Researcher: The surface this nanobody covers is a patch of strands and loops, bordered by a helix, on a zinicin-like metallopeptidase from Eubacteriales.

The target sequence is: MNAFPDEERFTQILTECADELPDGLFDQLNLGIHVSPMVRTSEASQPQQALYVLGEYRKDAMGRSIVIYYGSFARLFSHLSEEALRSRMRETLRHELRHHLEHQGGEYDLEWEDHLQMEEYRARLQKK

The starting nanobody is: QVQLQESGGGLVQAGGSLRLTCALSERFRGASVTGWFRQPPGKEREFVASLSRTLRRTHYTDSVKGRFTISRDNAENTLYLQMNSLKTEDTAVYYCAARVETYDDGDGPTSYWGQGTQVTVSS

The two are predicted to dock like this:
């Protein structure tokens, strides 16, 4: 059984996930994408269990960034295969990127929709 | 004490080149993002270029793409902005900036700014 990837390997996997997307979707994400070692919980956590935050879209005085929480992934997904982990990382990254695109609106929304349609088409072709 | 120190500004003719340098104090060796901003005369400070430590390492504002290059020398802990094919609209005070991610619950600012260096591009 493979151990959960270290931060360097995790970052490599995340880079591969980002490279699946058109560069234009990252326009004006001027502070880039960061991997944080923290375990983050949601402030909306309920008494029965903590809700872990896997990613976050940030805007501050220097600009806009996405943070992916390695610690939260390690807490929630330590038993997943690397391929399953990659799928969860991909979903998280794309979720945060959608927040970025919603802040920009317009042409980037169309690019994102075109990309999703192509991804769905490819998935149907590889449905075996 | 000065933590970010810009240099290399000056007067240059349109079409010329300049290289800006930002000396970073040791606390910024692990900075998550370093970058350049500029304030043109009578305008608000605007983003120019950034270099991030992890993914999507470089970013440029559209007006400088293909003309400006950001880079960092880790051994000298120095950030650079190579500015080629300069235009009069590039005239501004250029600021170096850095962002430090902290795990502590300190209350200080997460971003730090230099004093600025003047770049003037004449026609």
């Amino acid at each position: 059984m493979n151990a959960f990837p270290d931060e360097e390997r995790f970052t490599q996997i995340l880079t591969e996930c980002a490279d699946e997307l058109p560069d234009g979707l990252f326009d004006q994400l001027n502070l880039g994408i960061h991997v944080s070692p923290m375990v983050r919980t949601s402030e909306a956590s309920q008494p029965q269990q903590a809700l872990y935050v896997l990613g976050e879209y940030r805007k501050d005085a220097m600009g806009r960034s996405i943070v992916i929480y390695y610690g939260s992934f390690a807490r929630l997904f330590s038993h997943l295969s690397e391929e399953a982990l990659r799928s969860r990382m991909r979903e998280t990254l794309r979720h945060e990127l959608r927040h970025h695109l919603e802040h920009q609106g317009g042409e980037y929304d169309l690019e994102w929709e075109d990309h999703l349609q192509m991804e769905e088409y490819r998935a149907r072709l590889q449905k075996k | 004490q000065v933590q970010l120190q810009e240099s290399g500004g000056g007067l240059v003719q349109a079409g010329g080149s300049l290289r800006l340098t930002c000396a970073l104090s040791e606390r910024f060796r692990g900075a998550s993002v370093t970058g350049w901003f500029r304030q043109p005369p009578g305008k608000e400070r605007e983003f120019v270029a950034s270099l991030s430590r992890t993914l999507r390492r470089t970013h440029y504002t559209d007006s400088v793409k293909g003309r400006f290059t950001i880079s960092r020398d880790n051994a000298e802990n120095t950030l650079y902005l190579q500015m080629n094919s300069l235009k009069t609209e590039d005239t501004a005070v250029y600021y170096c900036a850095a962002r430090v991610e902290t795990y502590d619950d300190g209350d200080g600012p997460t971003s730090y700014w230099g004093q600025g260096t003047q770049v003037t591009v004449s026609s």

How do they meet?

Modeller: CDR2 lies along the target's Asn30 to Ile33 stretch and reaches the helix, while CDR1 touches target Leu31 and His34. CDR3 faces target Arg58 and Asp60 and joins the framework in surrounding target Met62. Numbering is sequential along each chain, not an antibody scheme. All structures and outcomes here are computed predictions, with no binding measured. Each mutant is compared with the reference, the best design so far.

Researcher: What about Arg56Asn + Arg99Val? In CDR2, Arg56 pairs with target Asp23, touches Phe26 and hydrogen-bonds to the Ala18 backbone. In CDR3, Arg99 pairs with target Asp60, near Arg58, and touches Leu31 and Met62.

Modeller: The mutant ranks worse. Asn56 has no steady partner, Val99 meets target His34, and the binder shifts. Losing both salt bridges is a plausible cause, but the substitutions cannot be judged separately here.

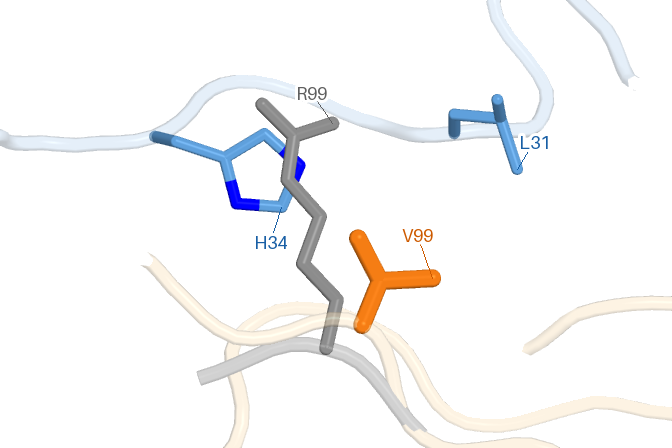
Arg99Val near target Leu31 and His34, with the old binder laid onto the new pose, the old side chain gray, the new one orange and target residues blue. In every panel, a dashed line is a polar contact in that particular model; only those that persist from model to model count as bonds in the text.

Researcher: And Ser52Val? This CDR2 serine only grazes target Leu31 and Ile33.

Modeller: Predicted affinity is about the same. Valine rests against target Leu31 and Gly32, but that added contact appears insufficient by itself.

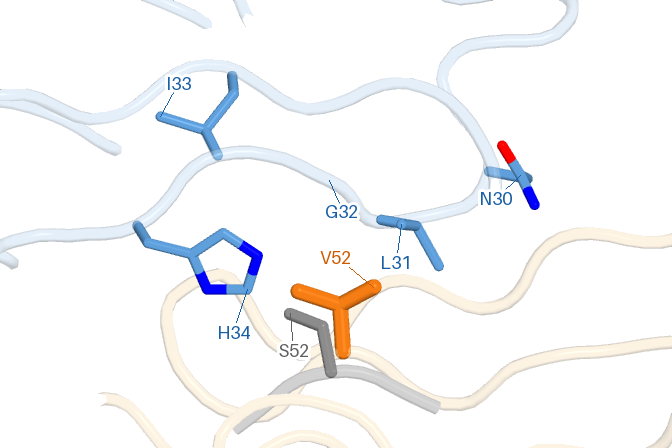
Ser52Val beside the target stretch from Asn30 to His34.

Researcher: In CDR1, Ser32 lies against target His34. What does Ser32Gln do?

Modeller: It ranks level with the reference. Glutamine touches the same histidine, and its longer reach apparently finds nothing more.

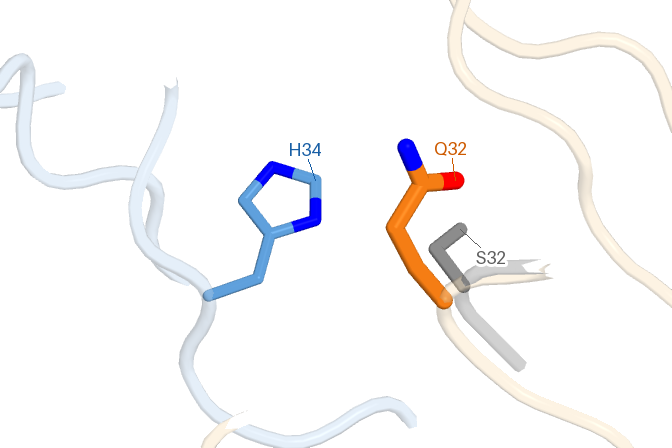
Ser32Gln next to target His34.

Researcher: Leu55 in CDR2 touches target Leu14, Thr15 and Ile33, and shares a backbone hydrogen bond with Ile33. How does Leu55Ala fare?

Modeller: Predicted binding hardly changes. Alanine keeps only the contact with target Thr15, so the leucine's other contacts seem to matter less than they appear to.

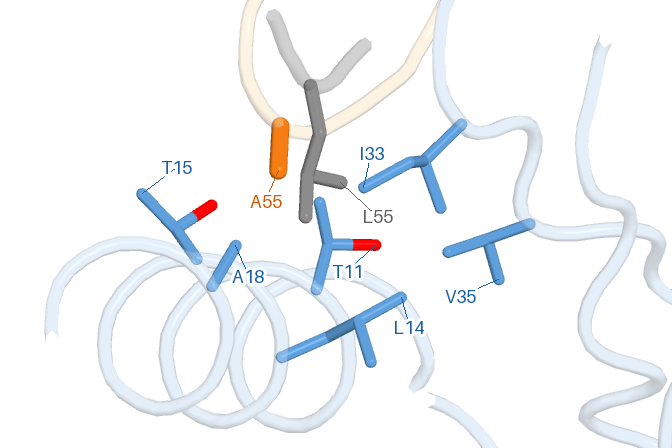
Leu55Ala among target Thr11, Leu14, Thr15 and Ile33.

Researcher: What about Val33Ile in CDR1, where valine leans on target Leu31?

Modeller: It is computed to be unfavorable. Isoleucine keeps target Leu31 and adds His34, while binder Thr54 gains a hydrogen bond to the target's Val35 backbone. These gains do not explain the decline.

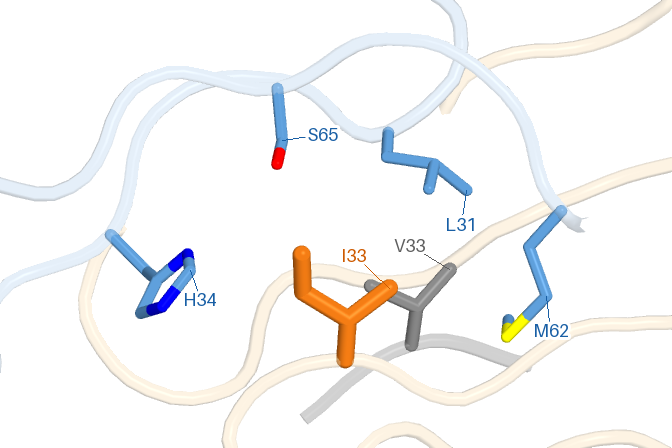
Val33Ile with target Leu31, His34, Met62 and Ser65.

Researcher: Ser50 in CDR2 hydrogen-bonds to the backbone of target Asn30. What happens with Ser50Asp?

Modeller: Predicted affinity is far lower. The bond disappears, and aspartate only brushes target Asn30 and Leu31. A charged carboxylate cannot donate a hydrogen bond as a hydroxyl can, and is probably costly to shield from water here.

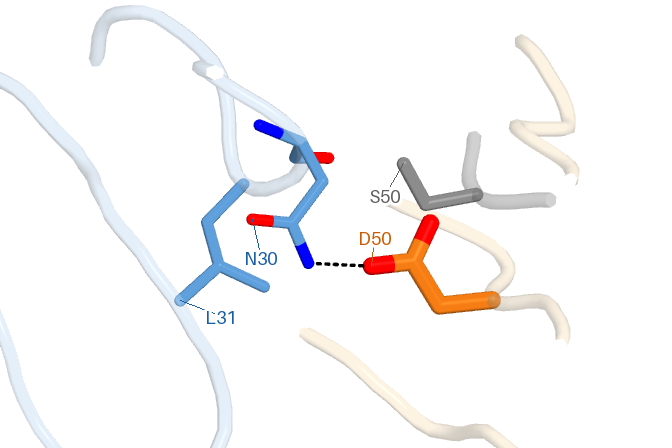
Ser50Asp beside target Asn30 and Leu31.

Researcher: Back at the CDR1 serine touching target His34, what about Ser32Ala?

Modeller: The ranking is essentially unchanged. Alanine still touches the histidine, and binder Glu101 trades its salt bridge with target Arg58 for a hydrogen bond to target Ser36. With serine, glutamine and alanine faring alike, this position looks tolerant.

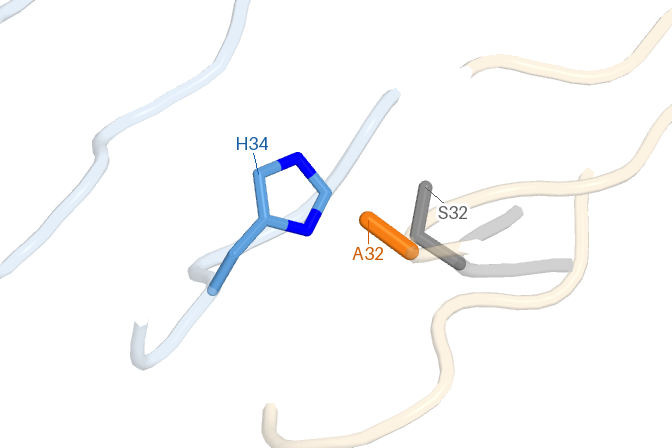
Ser32Ala next to target His34.

Researcher: Consider Ser52Val + Thr54Ser in CDR2. Ser52 skims target Leu31 and Ile33, and Thr54 hydrogen-bonds to the Ile33 backbone.

Modeller: The pair is predicted to improve binding, and this mutant replaces the starting design as the reference. Val52 sits against target Leu31 and Gly32, while Ser54 touches target His34 and bonds to the Val35 backbone. Ser52Val alone is neutral, which points to Thr54Ser, either by itself or in cooperation with the valine. Dropping threonine's methyl may let the hydroxyl settle better along the strand.

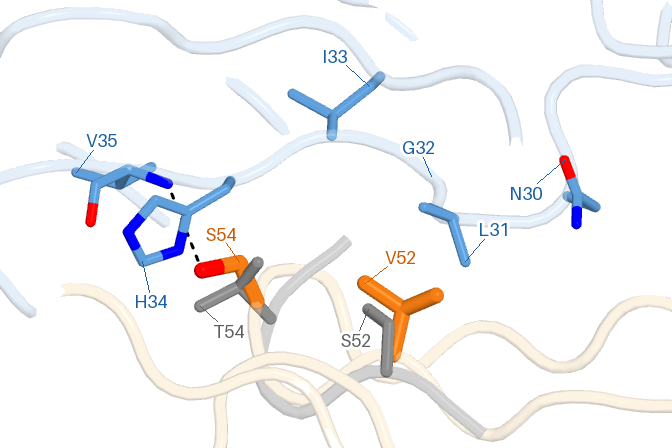
Ser52Val + Thr54Ser along the target stretch from Asn30 to Val35.

Researcher: In this reference, Arg57 of CDR2 forms a salt bridge with target Asp19. What does Arg57Thr do?

Modeller: It ranks better and is carried forward. Threonine has no steady target contact. Binder Ser54 gains a hydrogen bond to target His34, binder Leu55 exchanges target Thr15 for Thr11, and binder His59 loses its bond to the target's Leu29 backbone. The benefit may therefore be indirect, through a resettling of CDR2.

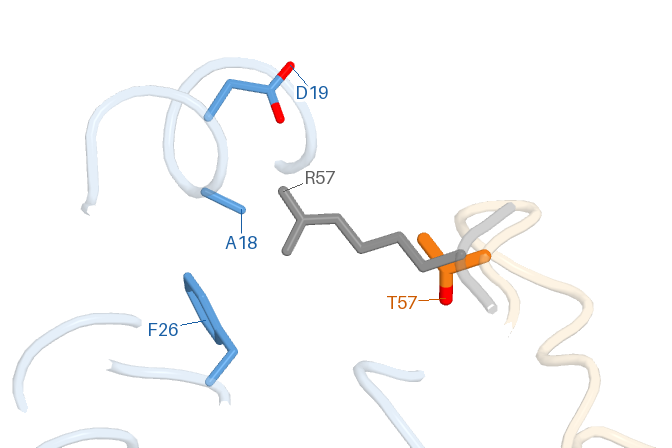
Arg57Thr near target Ala18, Asp19 and Phe26.

Researcher: And Ser111Asp, where the CDR3 serine touches target Met62?

Modeller: It is predicted to strengthen binding and joins the reference. Aspartate keeps the methionine contact but lies near target Asp60, a like charge. Binder Leu55 regains target Thr15 and binder Tyr103 reaches target Pro37, while binder Ala97 leaves Met62 and binder Arg99 loses a hydrogen bond to target Ser65. These mixed changes offer no clear explanation.

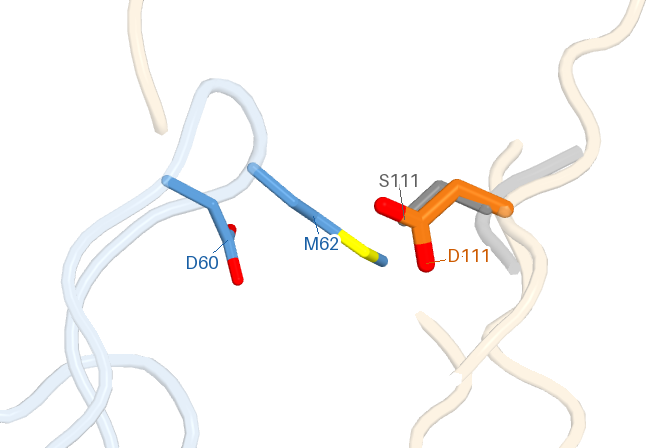
Ser111Asp beside target Asp60 and Met62.

Researcher: What about Ser50Arg + Leu55Ile in CDR2? Ser50 bonds to the target's Asn30 backbone, and Leu55 now touches target Thr11, Thr15 and Ile33.

Modeller: This mutant ranks far worse. Arg50 keeps the bond and presses against target Asn30 and Leu31. Ile55 touches target Leu14, Thr15 and Ile33, with a backbone bond to the last. The binder shifts, pulling its Phe47 off target Asn30 and its Val52 off target Leu31 and Gly32. Arginine's bulk may force that movement, though neither substitution is isolated.

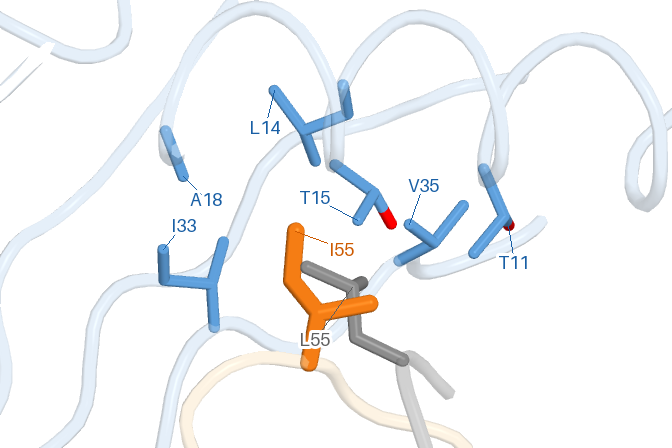
Leu55Ile among target Thr11, Leu14, Thr15 and Ile33.

Researcher: Arg99 in CDR3 pairs with target Asp60, lies near Arg58 and touches Met62. How does Arg99Leu fare?

Modeller: It is predicted to weaken binding greatly. Leucine keeps target Met62 but cannot form the salt bridge. CDR2 also rearranges: Val52 leaves target Leu31 and Gly32 for His34, and Ser54 loses its bond to that histidine. Pairing with Asp60 seems to outweigh any repulsion from Arg58, which also fits the mutant containing Arg99Val.

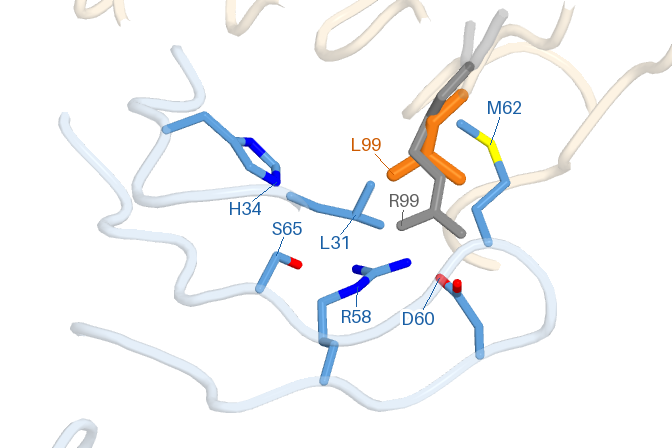
Arg99Leu with target Leu31, His34, Arg58, Asp60 and Met62.

Researcher: What about Val52Leu, where the CDR2 valine rests on target Leu31 and Gly32?

Modeller: Predicted affinity is lower. Leucine touches the same residues, but binder Leu55 loses target Thr11. The longer side chain may nudge the loop out of place.

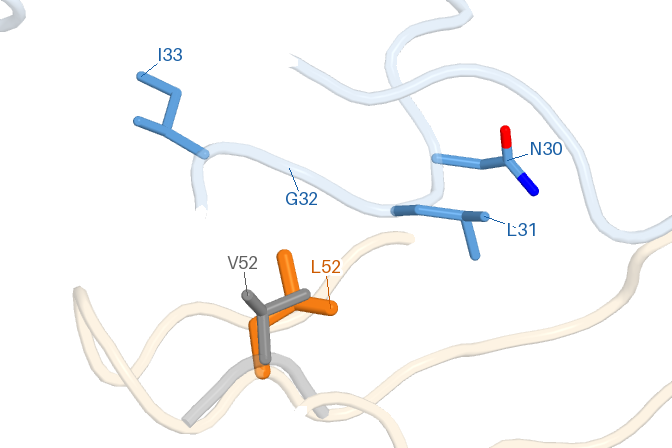
Val52Leu beside target Asn30, Leu31, Gly32 and Ile33.

Researcher: Ser54 in CDR2 touches target His34 and Val35, hydrogen-bonding to the histidine and to the valine's backbone. What does Ser54Asn do?

Modeller: It is predicted to impair binding. Asparagine makes all the same contacts, so they do not explain the result. The larger amide may simply fit less comfortably.

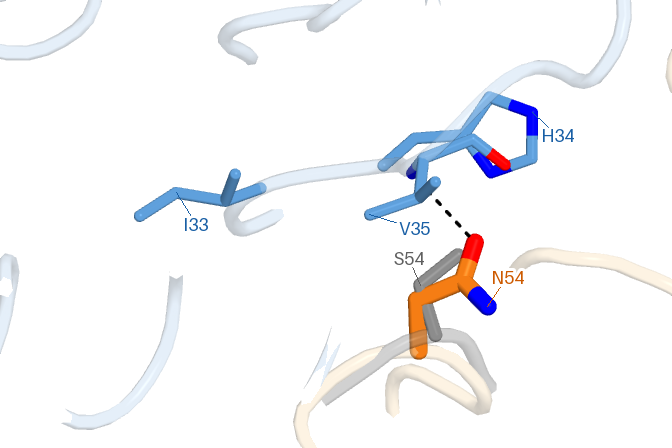
Ser54Asn beside target Ile33, His34 and Val35.

Researcher: And Val33Phe + Leu55Gln? Val33 in CDR1 touches target Leu31, and Leu55 in CDR2 touches target Thr11, Thr15 and Ile33.

Modeller: The pair is computed to be strongly unfavorable. Phe33 reaches target Met62 as well as Leu31, while Gln55 loses the helix and keeps only target Ile33. Excess bulk at binder position 33 would fit the Val33Ile result, but the polar glutamine may also contribute.

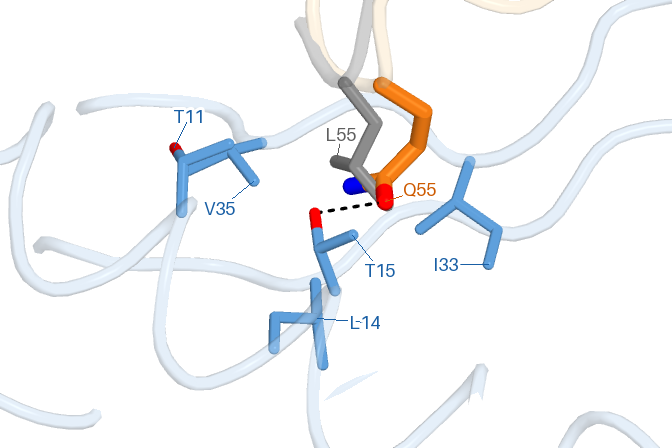
Leu55Gln among target Thr11, Leu14, Thr15 and Ile33.

Researcher: Which design is best overall?

Modeller: The one carrying Ser52Val + Thr54Ser + Arg57Thr + Ser111Asp. It ranks far better than the start, and its interface is predicted with confidence.

Its sequence is: QVQLQESGGGLVQAGGSLRLTCALSERFRGASVTGWFRQPPGKEREFVASLVRSLRTTHYTDSVKGRFTISRDNAENTLYLQMNSLKTEDTAVYYCAARVETYDDGDGPTDYWGQGTQVTVSS

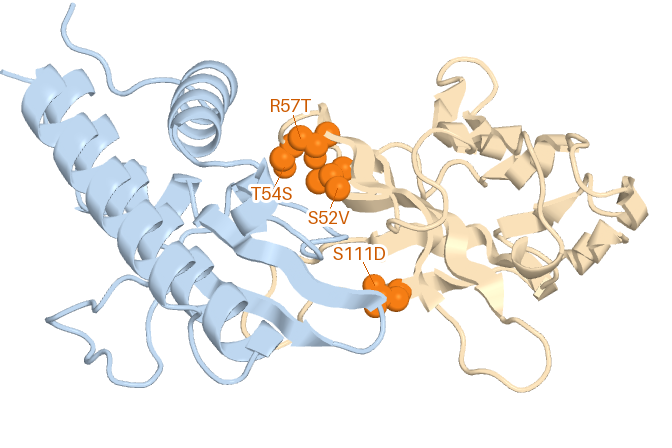
The whole final complex, with the target pale blue, the binder pale orange and side chains that differ from the start as orange spheres.

Researcher: So what does this target want from a binder?

Modeller: The predictions favor compact side chains along the target's Asn30 to Val35 stretch, where the backbone offers hydrogen bonds. That means serines at binder positions 50 and 54, and valines at 33 and 52 against target Leu31. They also favor Arg99 opposite target Asp60. Binder Phe37 and Trp113 flank target Met62, though no mutant tests their importance.

Threonine at binder position 57 and aspartate at 111 are favored for less evident reasons. In the starting design, position 32 accepts alanine or glutamine, and 55 accepts alanine. The predictions argue against charge at 50, a nonpolar replacement at 99, and larger side chains at 33, 52 or 54, even when these keep or add contacts.